User: The target is a SnoaL-like domain-containing protein from Streptomycetaceae.

Target sequence: MTYRTPPTYLGSGDPVRQRKDYYPPWLDNLADDVTLEAGVFNGTIHGAKDVRAILSYARTLYEFQDFIYIGKYGENGFVEDYAATVDGRPIANIAVVYKNEEGKTQHLVMNHRPLPMLQYFSRKLGEHFAGTEYAKYCVDPADADRD

Starting binder: SALKRLIEYMERLLSIMKSALKLLNPKSKSAKKLKKLIKELEKLIKEAKKMYAKIDKVSPKDLKKFTEKNAKKVFEIANKSAYVLHTYYLNGGN

Here is the predicted structure of the unmutated complex.
Amino acid sequence: MTYRTPPTYLGSGDPVRQRKDYYPPWLDNLADDVTLEAGVFNGTIHGAKDVRAILSYARTLYEFQDFIYIGKYGENGFVEDYAATVDGRPIANIAVVYKNEEGKTQHLVMNHRPLPMLQYFSRKLGEHFAGTEYAKYCVDPADADRD
Amino acid sequence: SALKRLIEYMERLLSIMKSALKLLNPKSKSAKKLKKLIKELEKLIKEAKKMYAKIDKVSPKDLKKFTEKNAKKVFEIANKSAYVLHTYYLNGGN
Repeated sequence: MTYRTPPTYLGSGDPVRQRKDYYPPWLDNLADDVTLEAGVFNGTIHGAKDVRAILSYARTLYEFQDFIYIGKYGENGFVEDYAATVDGRPIANIAVVYKNEEGKTQHLVMNHRPLPMLQYFSRKLGEHFAGTEYAKYCVDPADADRD
Repeated sequence: SALKRLIEYMERLLSIMKSALKLLNPKSKSAKKLKKLIKELEKLIKEAKKMYAKIDKVSPKDLKKFTEKNAKKVFEIANKSAYVLHTYYLNGGN
């Protein structure tokens, strides 16, 4: 895999696993009006309260995260590519973190792969947040099938 | 093997950060922050290398205890290095 090469490649594709209790600093430092878009969600998540609540749970689904690549993304952001497992099954995610002029996290984009694991992850989020105010962000498989 | 890969990852990050430091005004706020991150990462590398050097000296009798203790410490180093990584990119993108 040549797309993992320097200057921003951080290893041979299997760095030491970080534990799921790791809390990244970009999640601690959210703008009040932060936004999050991801393939696992139905629409944009708005506001620090909602983004923090959802990502605080979502990140516990990973048994570990192994960073494959990280680097600058434009003037105001960075991109990370990582591998993980959910219920022993492999998944990967590309996440872009955009910051504002104050250095706070302003916009997040996340896309998981492969498709079956994106769908599995999305279903686990929907199951957890069912009946809460956050259910509105979760994909409903029945609604997806209707159109 | 996992510890060796962690050391390689941290050394590559250190190289990236040191190269970035050369491009900054050494008296700037950004340079001071980056020097602090570099110092922390150098400490983590030293700790990991010390642990790596001890692996071959552990008797079979004590291996389970050593492995369990070192696994916990390796995870701590990995989490701290991830914090350095994320902080560097969160700060260095300015």

Every structure and binding outcome discussed here is computed, not measured.

The first step gives the binder isoleucine in place of Leu85, which lies on helix 3 against target Phe67 and Ile70, and arginine in place of Asn94, a loop residue hydrogen-bonded to target Lys99. What happens?

Expert: Predicted affinity is far lower, and the binder has no reliable placement. Isoleucine's branching near the backbone may fit poorly, or arginine may repel the lysine. The starting design remains the baseline.

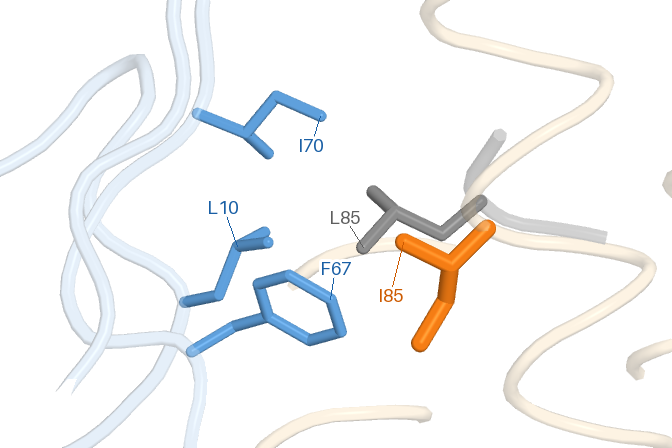
Isoleucine in place of Leu85, overlaid on the earlier pose near target Leu10, Phe67 and Ile70, with the old side chain gray, the new orange and target residues blue. In every panel, a dashed line is a polar contact in that particular model; some don't hold up in repeat predictions, and the text doesn't count them.

User: What about glutamine in place of Arg5 and phenylalanine in place of His86? The arginine, on helix 1, touches target Asp14. The histidine, on helix 3, hydrogen-bonds to target Tyr22 and Glu80 amid Pro25, Trp26, Phe67 and Phe78.

Expert: The modelled interaction gets much weaker, with no dependable pose. Phenylalanine cannot make histidine's hydrogen bonds, a plausible cost, though either mutation could be responsible.

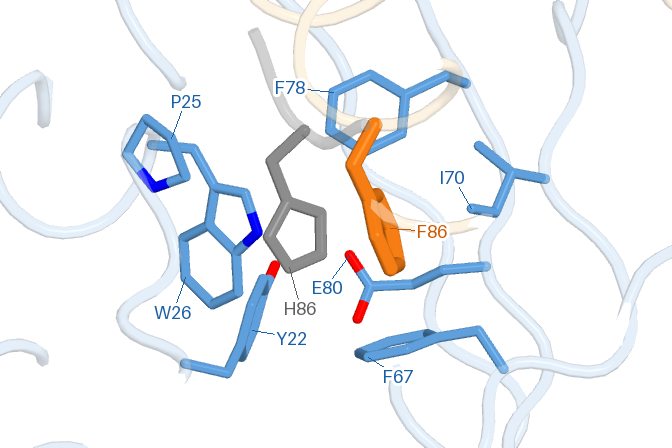
Phenylalanine in place of His86, among target Tyr22, Trp26, Phe67 and Glu80.

User: Next come glycine in place of Ala2, proline in place of Leu13 and glutamine in place of Asn79. On helix 1, the alanine grazes target Val16 and the leucine has no consistent contact. The asparagine, on helix 3, touches target Tyr22 and hydrogen-bonds to the backbone of target Arg19.

Expert: This variant is predicted to bind worse, and its position is uncertain. Glycine and proline may destabilize helix 1, while glutamine could be too long for the backbone bond.

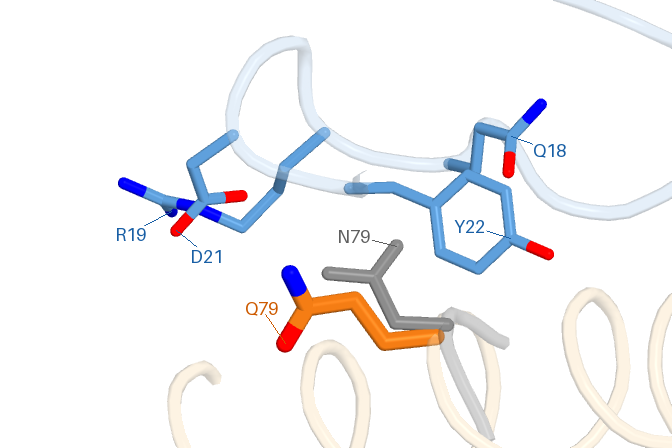
Glutamine in place of Asn79, overlaid on the earlier pose near target Arg19, Asp21 and Tyr22.

User: How about glutamine in place of Arg5, tyrosine in place of Leu6 and threonine in place of Leu90? The first two positions meet target Asp14 and Val16, respectively. Binder Leu90, on helix 3, rests against target Pro25 and Trp26, its backbone bonded to target Lys99.

Expert: Predicted affinity decreases sharply, and no clear arrangement emerges. Small, polar threonine may cover that hydrophobic patch poorly, but its effect is not isolated.

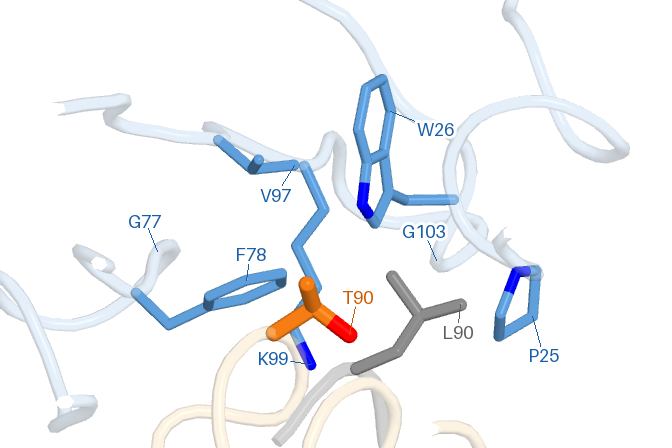
Threonine in place of Leu90, overlaid on the earlier pose near target Pro25, Trp26 and Lys99.

User: Suppose the binder has methionine in place of Tyr9, which meets target Leu10 from helix 1, and arginine in place of Leu85, beside target Phe67 and Ile70.

Expert: The predicted effect is negative. The new contacts are unresolved, but putting a charge against those nonpolar residues is probably unfavorable.

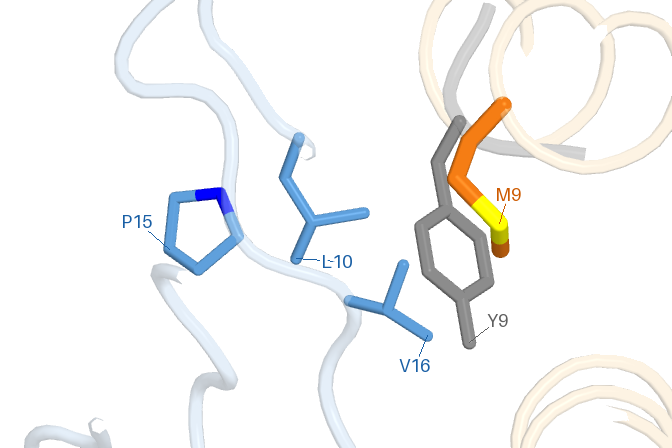
Methionine in place of binder Tyr9, near target Leu10, Pro15 and Val16.

User: And leucine in place of binder Tyr9, again beside target Leu10, with phenylalanine in place of Tyr89? That helix 3 tyrosine lies across target Ile70, Gly71, Lys72 and Phe78.

Expert: Predicted affinity is lower, without a trustworthy pose. Both mutations remove a hydroxyl and one also removes a ring, but which loss matters is unclear.

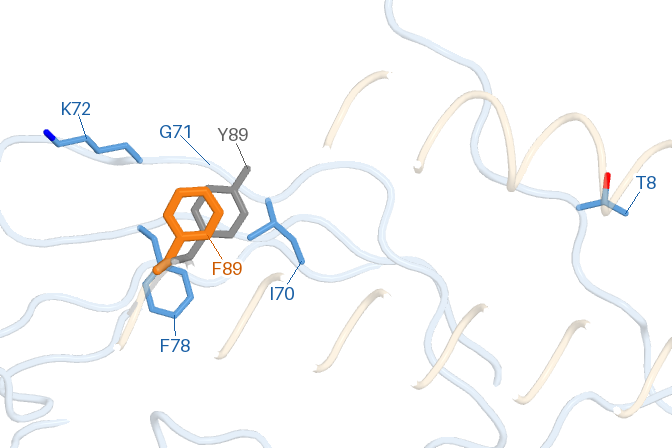
Phenylalanine in place of Tyr89, near target Ile70, Gly71, Lys72 and Phe78.

User: This step puts histidine in place of Tyr89, over the same target strands, and glutamate in place of Asn94, the partner of target Lys99.

Expert: The design is predicted to bind far worse. Its placement is too uncertain to show whether glutamate pairs with the lysine. Histidine's smaller, more polar ring may cover the strands less well.

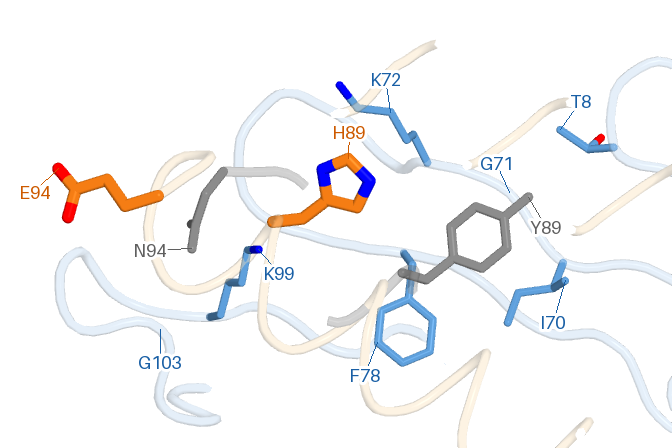
Histidine in place of Tyr89 and glutamate in place of Asn94, overlaid on the earlier pose near target Ile70, Phe78 and Lys99.

User: What follows from arginine in place of Ile16 and isoleucine in place of Thr67? Binder Ile16, on helix 1, brushes target Pro7 and Leu10, while the threonine, on helix 3, has no regular target partner.

Expert: Predicted affinity increases, and both mutations enter the baseline. The binder shifts, with its Arg16 against target Leu10 and its Ile67 making no lasting contact. Arginine's reach may help, though an indirect contribution from isoleucine is also possible.

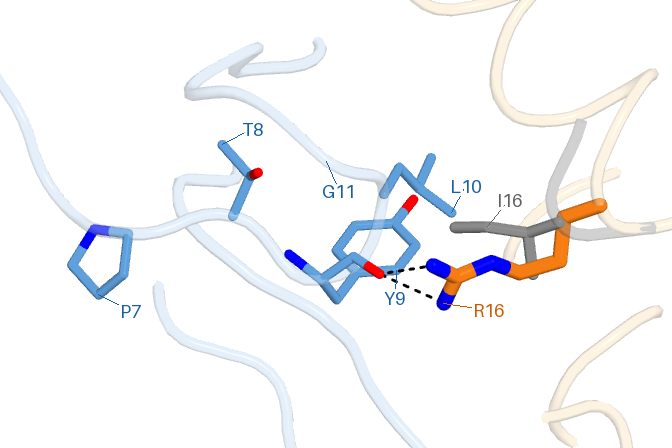
Arginine in place of Ile16, near target Pro7, Tyr9 and Leu10.

User: Now the binder takes alanine in place of Arg12, phenylalanine in place of Asn79 and tryptophan in place of Tyr89. The helix 1 arginine touches target Leu10, the asparagine hydrogen-bonds to target Asp21 and the Arg19 backbone, and the tyrosine covers target Ile70, Gly71 and Phe78.

Expert: The predicted effect is strongly negative, leaving no well-defined pose. Phenylalanine cannot supply asparagine's hydrogen bonds, alanine has little reach and tryptophan may be too bulky. Any of these could contribute.

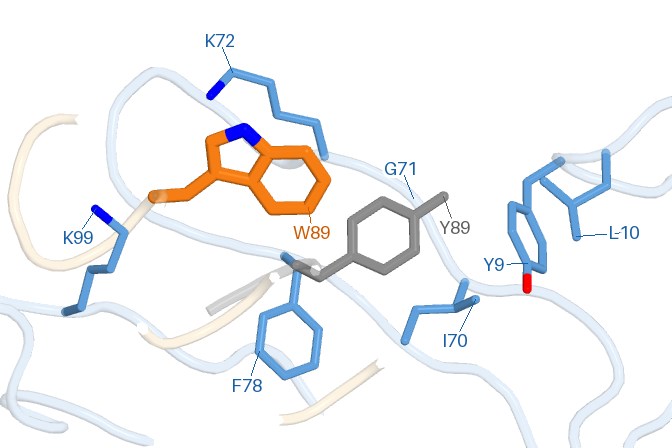
Tryptophan in place of Tyr89, overlaid on the earlier pose near target Ile70, Gly71 and Phe78.

User: What about aspartate in place of Glu68 and valine in place of Ile77? Both sit on binder helix 3 without consistent target contacts.

Expert: The modelled interaction gets much stronger, making this the baseline. Neither new residue steadily touches the target, but the pose changes. Binder Tyr9 now rests against and hydrogen-bonds to target Asp66, with which binder Arg16 forms a salt bridge. The shorter side chains may let the helices settle differently, though their separate roles are unknown.

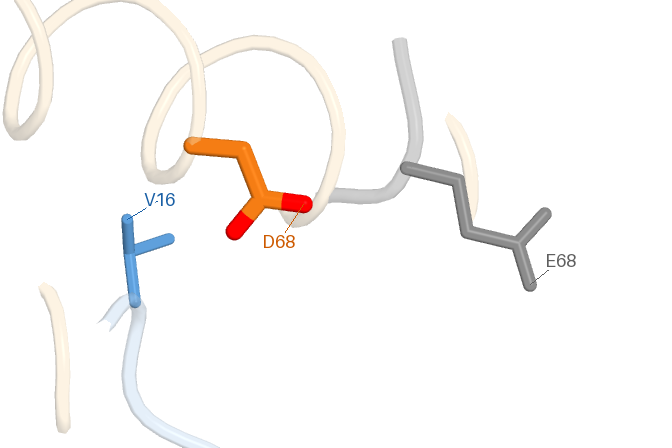
Aspartate in place of Glu68 near target Val16, with the old binder overlaid on the new pose.

User: Next are isoleucine in place of His86, which hydrogen-bonds to target Tyr22 and Glu80, and glutamine in place of Tyr89, which spans target Ile70, Gly71, Lys72 and Phe78.

Expert: Predicted affinity is much lower. Isoleucine occupies the histidine's site without its hydrogen bonds, and glutamine loses target Ile70 and Lys72. Binder Ala82 and Tyr83 lose contacts with target Tyr22, and binder Glu76 approaches the like-charged target Asp21. Binder Arg5 gains a contact with target Tyr9, but the lost bonds and coverage probably outweigh it.

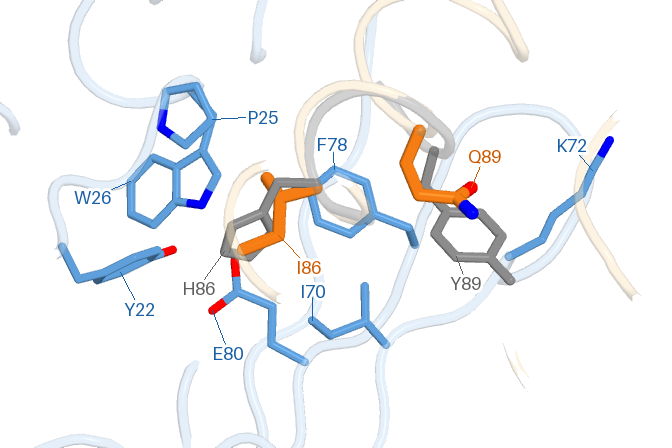
Isoleucine in place of His86 and glutamine in place of Tyr89, near target Tyr22, Ile70, Phe78 and Glu80.

User: How does alanine in place of Arg16 fare alongside tryptophan in place of Tyr83? The arginine pairs with target Asp66 and touches target Ile68. The tyrosine, on helix 3, contacts target Tyr22 and Pro25, its backbone bonded to the former.

Expert: Predicted affinity decreases greatly, and the binder cannot be placed reliably. Alanine cannot keep the salt bridge, and the larger tryptophan may crowd its neighbors.

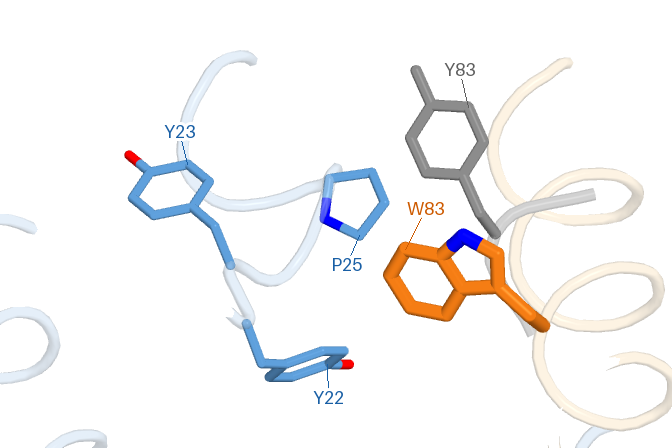
Tryptophan in place of Tyr83, near target Tyr22, Tyr23 and Pro25.

User: This step has aspartate in place of Asn25 in a binder loop, glycine in place of Asp56 on helix 2 and arginine in place of Ser81 on helix 3. None of the old residues keeps contact with the target.

Expert: The design is predicted to bind better, so all three join the baseline. Binder Arg81 hydrogen-bonds to the backbone of target Phe67, and binder Arg5 now meets target Tyr9. The aspartate and glycine have no steady partners. Arginine reaching a strand that serine cannot is a likely explanation, although no variant tests it alone.

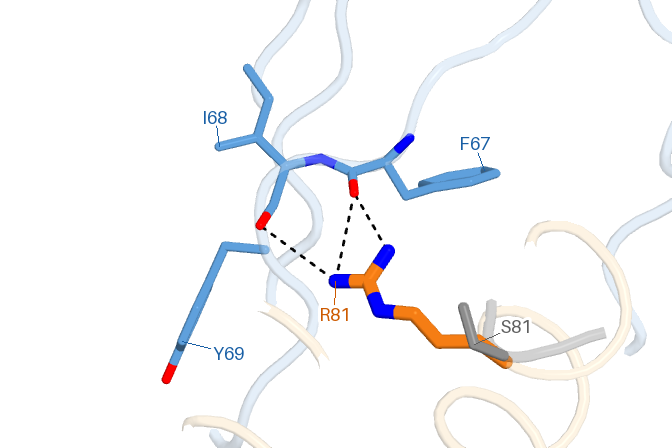
Arginine in place of Ser81, near target Phe67, Ile68 and Tyr69.

User: What if the binder has leucine in place of Arg5, now against target Tyr9, and isoleucine in place of Arg81, bonded to the target's Phe67 backbone?

Expert: The modelled interaction gets weaker. Leucine only skims target Tyr9 and Asp14, isoleucine makes no regular contact, and binder Phe75 loses target Tyr9. Both positions seem to benefit from arginine's length or polar tip.

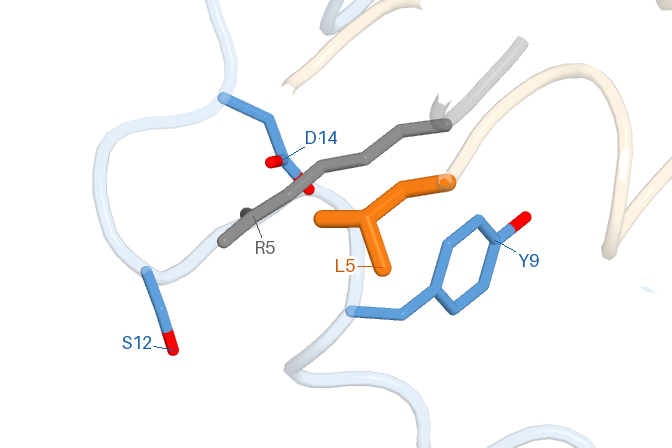
Leucine in place of Arg5, near target Tyr9, Ser12 and Asp14.

User: And glutamine in place of Asp68 with tyrosine in place of Thr87? These binder helix 3 residues lightly touch target Val16 and Pro25, respectively.

Expert: There is a large negative predicted effect. Glutamine has no lasting contact, and tyrosine merely grazes target Pro25. Binder Asn79 loses a hydrogen bond to the target's Lys20 backbone, and the backbones of binder Ala82 and Tyr83 lose theirs to target Tyr22. This suggests that peripheral mutations can alter how the helix sits.

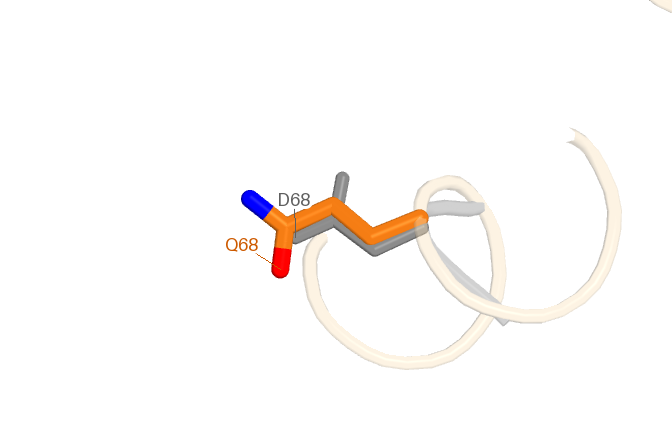
Glutamine in place of Asp68, with the old binder overlaid on the new pose.

User: What about glutamine in place of Arg5, beside target Tyr9, with phenylalanine in place of Tyr89, over target Ile70, Gly71, Lys72 and Phe78?

Expert: Predicted affinity is far lower. Phenylalanine keeps the tyrosine's contacts, while glutamine only brushes target Thr8. Binder Tyr9 parts from target Tyr9, and binder Asn79 and Ala82 lose their hydrogen bonds to target Lys20 and Tyr22. Removing arginine may loosen helix 1, but the missing hydroxyl could also matter.

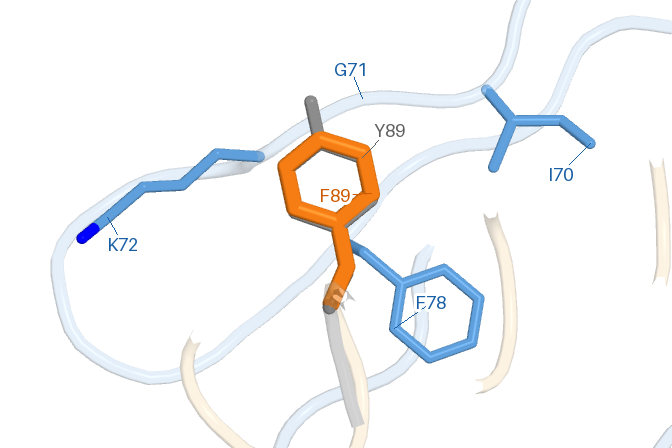
Phenylalanine in place of Tyr89, beside target Ile70, Gly71, Lys72 and Phe78.

User: Which design comes out best overall?

Expert: It is the baseline carrying Arg16, Asp25, Gly56, Ile67, Asp68, Val77 and Arg81, with far higher predicted affinity than the start.

Its sequence: SALKRLIEYMERLLSRMKSALKLLDPKSKSAKKLKKLIKELEKLIKEAKKMYAKIGKVSPKDLKKFIDKNAKKVFEVANKRAYVLHTYYLNGGN

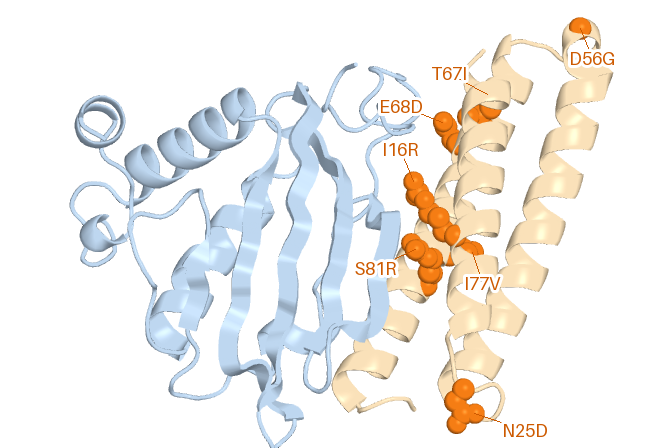
The whole final complex, with the target pale blue, the binder pale orange and side chains that differ from the start as orange spheres.

User: What does this target want from a binder?

Expert: The predictions favor an interface centered on helix 3. Binder His86 offers a ring that hydrogen-bonds to target Tyr22 and Glu80 within a largely hydrophobic site. Around it, leucines at 85 and 90 and tyrosines at 83 and 89 cover the surface around target Pro25, Trp26, Ile70 and Phe78, while small Ala82 sits against target Tyr22. Polar Asn79 and Arg81 on the binder reach the target's backbone, and its aromatic Phe75 meets target Tyr9, Leu10 and Arg19.

On helix 1, they favor Tyr9 and positively charged Arg16 facing target Asp66, with long Arg5 against target Tyr9. Short aspartate and valine at binder positions 68 and 77 appear, as a pair, to support this arrangement indirectly.

They disfavor designs with nonpolar replacements for the hydrogen-bonding side chains, charged or smaller polar residues on the hydrophobic face, extra bulk at 83, 87 or 89, or proline within helix 1. Even conservative swaps at 85 and 89 occur only in variants predicted to bind worse. Because every step combines mutations, each single-position preference remains an inference.